# Mutations in a minibinder against bacillithiol system protein YtxJ

The target is bacillithiol system protein YtxJ from Sphingobacteriaceae.

Target sequence: MAWKTLSSKEQLQEAIATGEPVVVFKHSTRCSVSSMAKRNLAYDFAMLPNDTAIYYLDLIALRDISDYIAERWQVRHESPQLLVLQGDTCLYHASHQDIDLRNVLPFIS

Starting binder sequence: SEEEREYRRAEREFKALFAFLKRAVNRAKREGASKGRIEFLRKEMEALAENYPDVLPKYREEFDELYNWLLSQ

In silico complex, binder last:
């Protein structure tokens, strides 16, 4: 299990086109809460199915992709934020202290 | 004053981090947790205290309650 860097809208669109749930973690390297959330998420990676990828989105570099996600799936941008996307639906999202990878399992298993 | 602004900034950061850790520790209390998860949370609590020494006293009682629980595991 490893982070997969989300670097373009096209990459996200391709992942969504498979029809499988896509997990996205929005992270700001300038934010201590975001860094703590990232460490906590990594601690729990073993709980996910082996072929599950978590897309990491760098909010300092790629805010435009975050805004695209917010517009397309109708979920207000937050930092940090964890989302599960499938097709045109946001199945789950959580921000800040509510981020816990264990809460994602019902939506991808 | 500049001192007040610095304290308020530090307090905002502390509260956000502490809220995260409180949520995680309370889940560990309800559902149980591995020794590794307890150690992870303990280290995060210790870093919080170390990095925010001027803010911690205001929240000492609540912090110590959670931290002592972690130590007892």
């Amino acid at each position: 299990m490893a982070w997969k860097t989300l670097s373009s809208k096209e990459q996200l669109q391709e992942a969504i086109a498979t029809g499988e749930p896509v997990v996205v973690f929005k992270h700001s390297t300038r934010c201590s809460v975001s860094s703590m959330a990232k460490r906590n998420l990594a601690y729990d990676f073993a709980m996910l199915p082996n072929d599950t990828a978590i897309y990491y989105l760098d909010l300092i570099a790629l805010r435009d992709i975050s805004d695209y996600i917010a517009e397309r799936w109708q979920v207000r941008h937050e930092s940090p934020q964890l989302l599960v996307l499938q097709g045109d639906t946001c199945l789950y999202h959580a921000s800040h202290q509510d981020i816990d990878l264990r809460n994602v399992l019902p939506f991808i298993s | 004053s500049e001192e007040e602004r610095e304290y308020r900034r530090a307090e905002r950061e502390f509260k956000a981090l502490f809220a995260f850790l409180k949520r995680a520790v309370n889940r560990a209390k309800r559902e149980g947790a591995s020794k590794g998860r307890i150690e992870f949370l303990r280290k995060e609590m210790e870093a919080l205290a170390e990095n925010y020494p001027d803010v911690l006293p205001k929240y000492r009682e609540e912090f110590d309650e959670l931290y002592n629980w972690l130590l007892s595991q």

All structures and binding outcomes described here are computed rather than measured.

## A16Y, L17I and R37N

The A16Y/L17I/R37N mutant is predicted to be a far worse binder than the starting sequence. In the starting binder, A16 grazes target V33, L17 rests against target S32, V33 and M36, and R37 forms a salt bridge with target D44. The mutant cannot be placed reliably. Crowding at position 16, altered packing at 17 and the lost charge at 37 could each contribute.

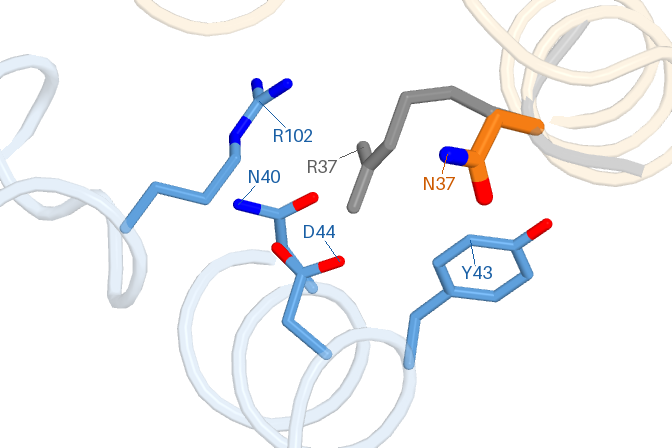
R37N overlaid on the parent pose, with the old side chain gray, the new one orange and target N40, Y43, D44 and R102 blue. These views use one predicted model apiece and draw its polar contacts as dashes; the text goes by what most predictions agree on, which may be fewer bonds.

## R23H, R27N and R37Y

The computed verdict on R23H/R27N/R37Y is greatly reduced binding. Binder R23, R27 and R37 pair with target D98, D100 and D44, respectively. No dependable complex emerges for the mutant, but all three replacements are largely neutral, which suggests that these acidic target residues need positive partners.

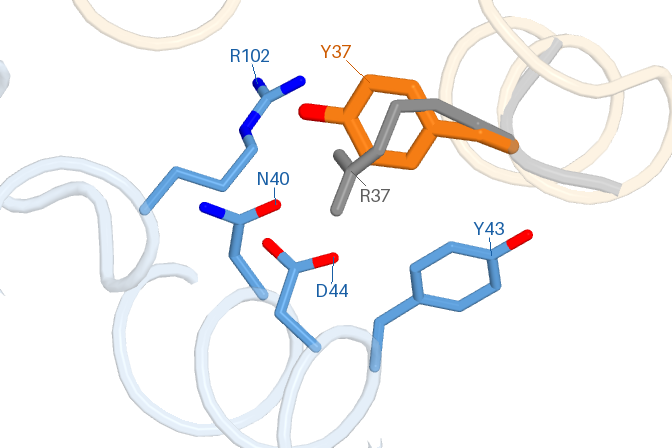
R37Y overlaid on the parent pose, with target N40, Y43, D44 and R102.

## A16R, E31L and F40R

If A16R, E31L and F40R are made in this binder, predicted binding falls sharply. Binder A16 and E31 only brush the target, whereas F40 lies against target R39, N40 and Y43. The mutant's placement is uncertain. An arginine at position 40 would remove an aromatic surface and bring positive charge near target R39, although its effect is not isolated.

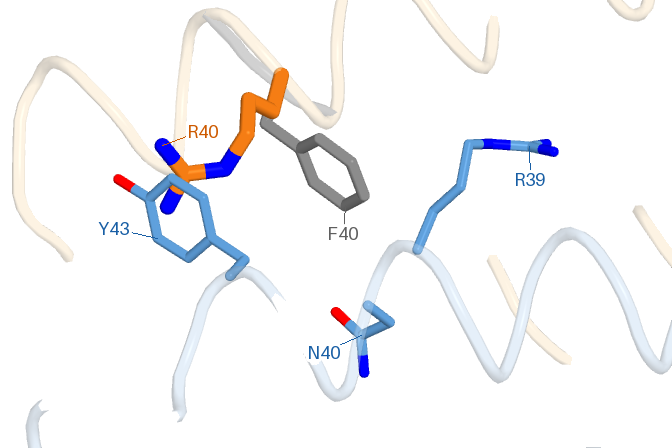
F40R overlaid on the parent pose, with target R39, N40 and Y43.

## A16Y, A19Y and R27D

With A16Y, A19Y and R27D engineered in, the binder is expected to be a much looser partner. Binder A16 and A19 face target V33 and Q97, where tyrosines may not fit. R27D puts an acid in place of the salt-bridge partner of target D100, inviting repulsion. Without a reliable mutant structure, both explanations remain inferences.

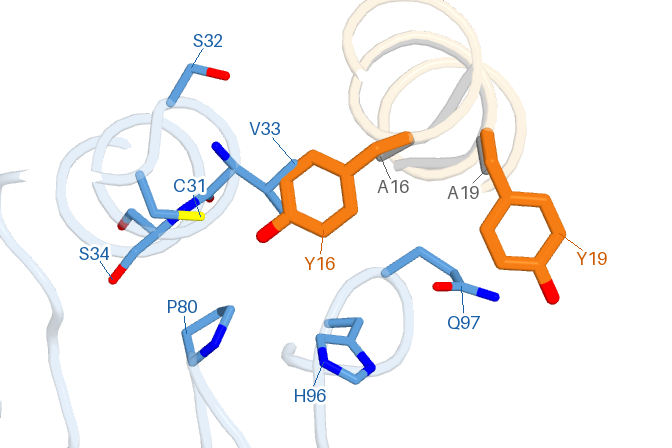
A16Y and A19Y overlaid on the parent pose, with target residues including S32, V33, H96 and Q97.

## R37K

All told, the R37K mutant is predicted to bind far more strongly. Like the arginine, this lysine on binder helix 2 hydrogen-bonds to target N40, leans on Y43 and pairs with D44. A backbone hydrogen bond to target Y43 is absent from this model, but so is the close approach to positively charged target R102. The smaller charged group plausibly keeps the attraction while easing repulsion.

Elsewhere, binder R23 and R27 gain packing against target Q97 and D100, and the binder's G32 backbone hydrogen-bonds to target R102. This mutant becomes the parent sequence.

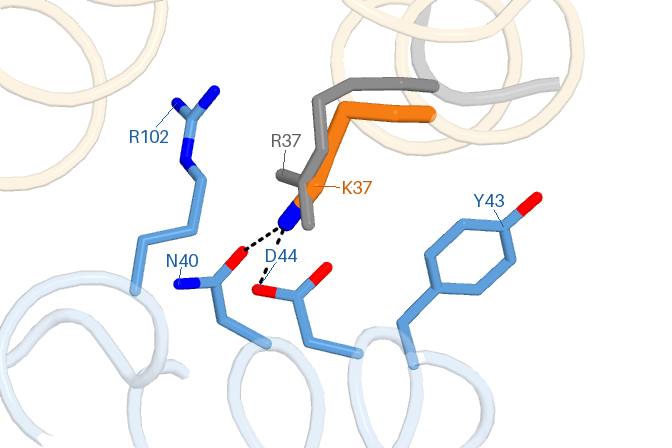
R37K with target N40, Y43, D44 and R102.

## A16G, F18L and K43G

The A16G/F18L/K43G mutant is modelled as a better binder than the parent sequence. Binder G16 grazes target V33 as the alanine does, and positions 18 and 43 have no persistent target contact before or after. The hydrogen bond from binder G32 to target R102 disappears, as does packing of binder E44 against target M36. The contacts do not explain the gain. All three mutations are carried forward.

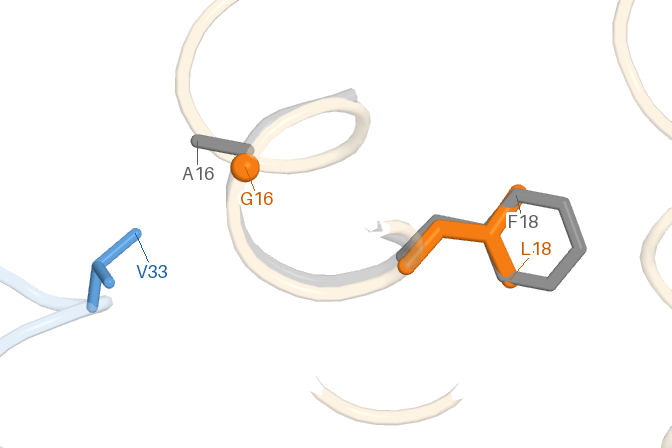
A16G and F18L with target V33.

## E13K, F20V and R23A

For E13K/F20V/R23A, the predicted verdict is much weaker binding. Binder E13 is peripheral, but F20 nestles among target M36, A37, N40, H96 and Q97, and binder R23 pairs with target D98. The mutant has no well-defined bound position. Valine probably underfills the space occupied by the ring, and alanine cannot form the salt bridge.

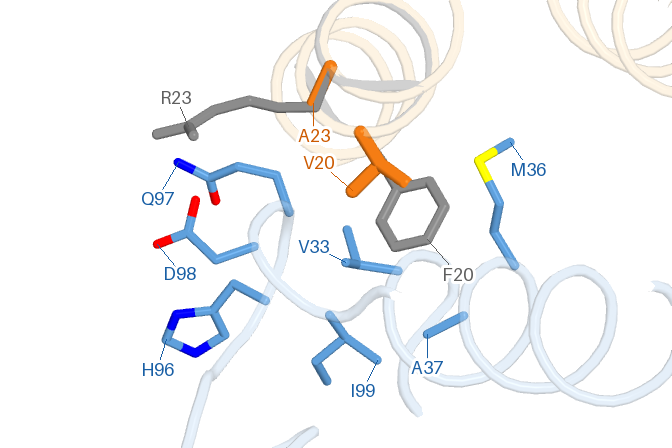
F20V and R23A overlaid on the parent pose, with target residues including M36, A37, H96, Q97 and D98.

## F20D, F40T and E44D

Making F20D, F40T and E44D sends computed binding steeply down. Both interface phenylalanines of the binder are removed, and the side chain that reaches target R39 from position 44 is shortened. The new contacts cannot be assigned, but burying an aspartate beside target M36 and A37 is likely to be costly.

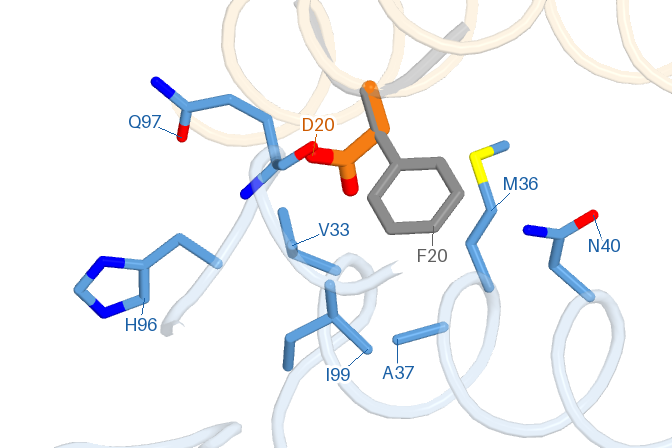
F20D overlaid on the parent pose, with target residues including M36, A37, N40, H96 and Q97.

## L17K

If L17K is engineered into the binder, the target is predicted to find it a far looser partner. On binder helix 1, L17 covers a largely nonpolar patch formed by target S32, V33 and M36. Although the mutant yields no trustworthy complex, this single mutation shows that the position matters, probably because the patch cannot compensate for stripping water from a charged group.

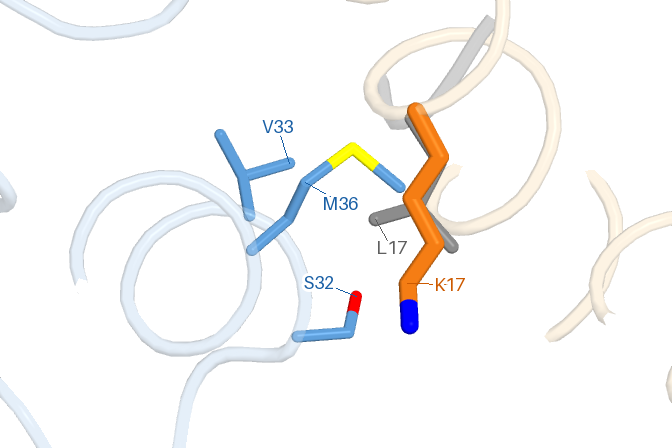
L17K overlaid on the parent pose, with target S32, V33 and M36.

## A10E, A24H and G36S

Overall, the A10E/A24H/G36S mutant is predicted to bind about as well as the parent sequence. Binder position 10 stays out of contact. Unlike A24, binder H24 reaches the target, touching D100 and hydrogen-bonding to N40 and the backbone of Q97 and I99. Binder S36 adds a hydrogen bond to target Y43, while binder A19 loses contact with target Q97. The new polar contacts may only repay the cost of displacing water. The mutations are not kept.

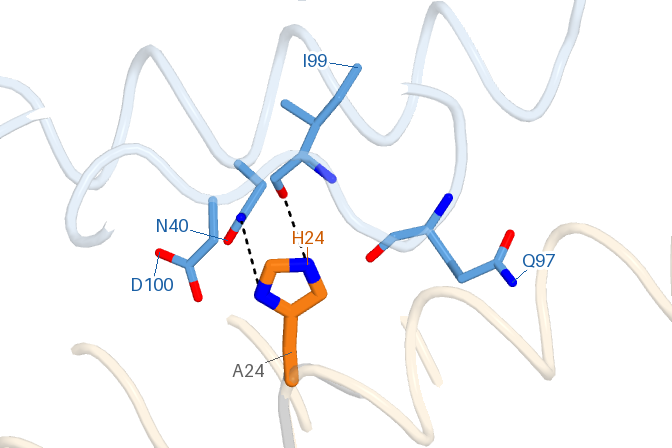
A24H with target N40, Q97, I99 and D100.

## R23L, K37M and E44Q

The R23L/K37M/E44Q mutant is expected to be a much worse binder. In the parent sequence, these positions form salt bridges with target D98, D44 and R39, respectively. The replacements retain much of the bulk but none of the charge. No bound arrangement is convincing, and the result suggests that shape alone cannot replace this set of ion pairs.

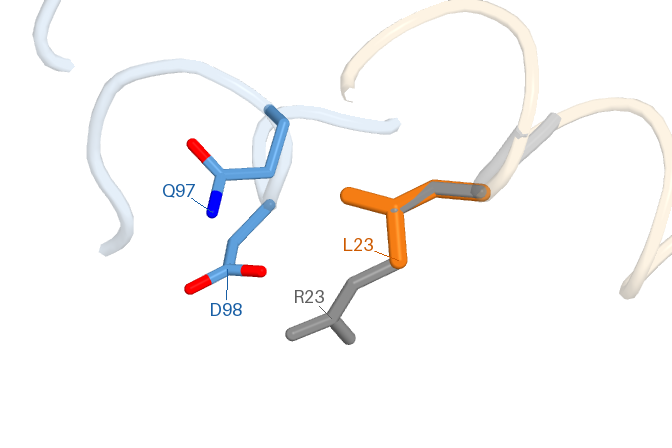
R23L overlaid on the parent pose, with target Q97 and D98.

## R23K, A24R and N26D

The modelled verdict on R23K/A24R/N26D is improved binding. Binder K23 preserves the packing against target Q97 and the salt bridge with D98. Binder R24 meets target D100 and forms a salt bridge unavailable to alanine, while position 26 remains off the interface.

Binder A19 and R27 lose packing against target Q97 and D100, and binder E44 replaces K37 as a hydrogen-bond partner of target N40. The added ion pair is a plausible contributor, but no mutation can be credited alone. All three enter the parent sequence.

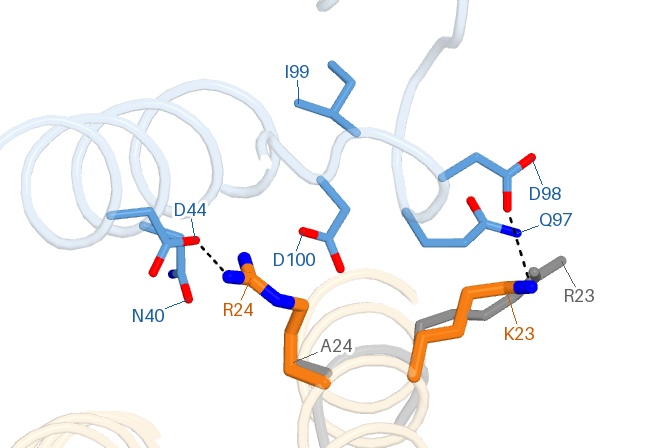
A24R and R23K with target residues including Q97, D98 and D100.

## L17Y, F20L and E44T

When L17Y, F20L and E44T are introduced, predicted binding drops markedly. Binder L17 and F20 both contact target M36, and binder E44 engages target R39 and N40. The mutant's binding mode is unresolved. Tyrosine may be too large at position 17, leucine too small at 20, and threonine too short and uncharged at 44.

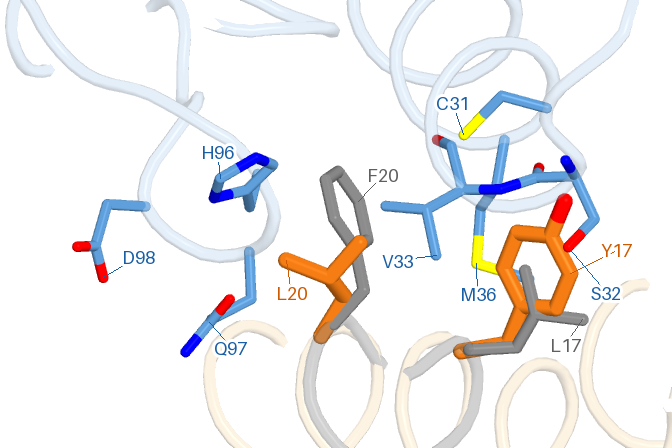
F20L and L17Y overlaid on the parent pose, with target residues including S32, V33, M36 and H96.

## R24Q

With R24Q built in, the binder is predicted to be an essentially unchanged partner. Binder Q24 exchanges the salt bridge for hydrogen bonds to target N40, D100 and R102. Binder K37 regains its bond to target N40 but nears R102, and binder F20, E31 and E44 lose contacts with target H96, R102 and N40, respectively. A charge at position 24 thus seems dispensable when hydrogen bonds replace it. The parent sequence keeps R24.

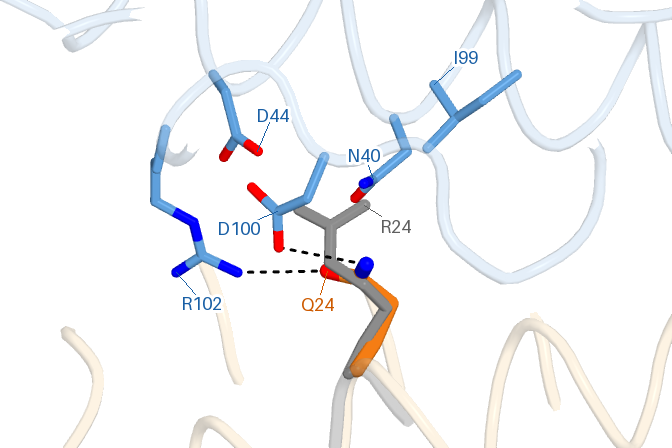
R24Q with target N40, D44, I99, D100 and R102.

## R24H, K37R and N51I

On balance, the R24H/K37R/N51I mutant is computed to bind more weakly. Binder H24 touches target D100 and hydrogen-bonds to the I99 backbone, but lacks the salt bridge. Binder R37 still pairs with target D44 and again lies close to R102, while position 51 makes no lasting contact. Binder E31 and E44 lose their bonds to target R102 and N40. Renewed repulsion at position 37 would agree with the R37K result, and the mutations are dropped.

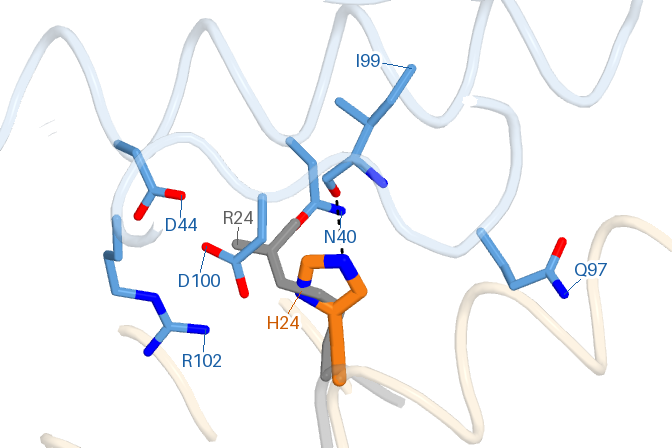
R24H with target residues including I99, D100 and R102.

## R24Q, S34I and K37N

The R24Q/S34I/K37N mutant is predicted to be a far poorer binder, with no reliable placement on the target. R24Q alone is roughly neutral, and binder loop residue S34 only skims target Y43. Suspicion therefore falls on K37N, which removes the charge paired with target D44, although S34I or a combined effect cannot be excluded.

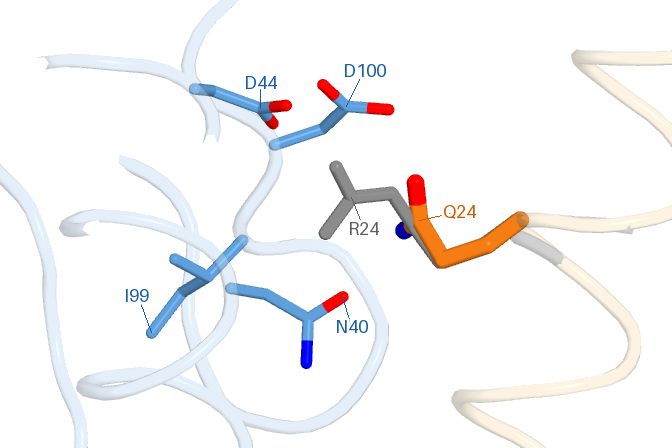
R24Q overlaid on the parent pose, with target N40, D44, I99 and D100.

## Final design and target preferences

The best design carries A16G, F18L, R23K, A24R, N26D, R37K and K43G. It has a confidently modelled interface and is predicted to bind far better than the starting sequence.

Final binder sequence: SEEEREYRRAEREFKGLLAFLKKRVDRAKREGASKGKIEFLRGEMEALAENYPDVLPKYREEFDELYNWLLSQ

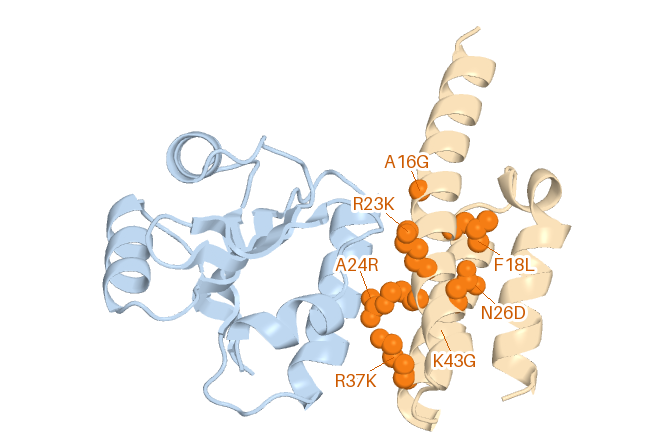
The final complex, with the target pale blue, the binder pale orange and side chains that differ from the start as orange spheres.

The predictions favor a hydrophobic center: binder L17, F20 and L21 around target M36, and binder F40 against target R39, N40 and Y43. Only L17 is tested alone, and L21 is never varied, but every mutant replacing F20 or F40 fares far worse.

Around this center, they favor long, complementary charged side chains: binder K23 for target D98, R27 for D100, K37 for D44 and E44 for R39. Lysine is preferred to arginine at position 37, probably because target R102 is nearby, while position 24 accepts arginine or glutamine.

The predictions argue against placing charges in the hydrophobic center or neutralizing several salt bridges together. They also lean toward a small residue at binder position 16, although that evidence comes only from combined mutations. Additional hydrogen bonds do not by themselves ensure stronger predicted binding.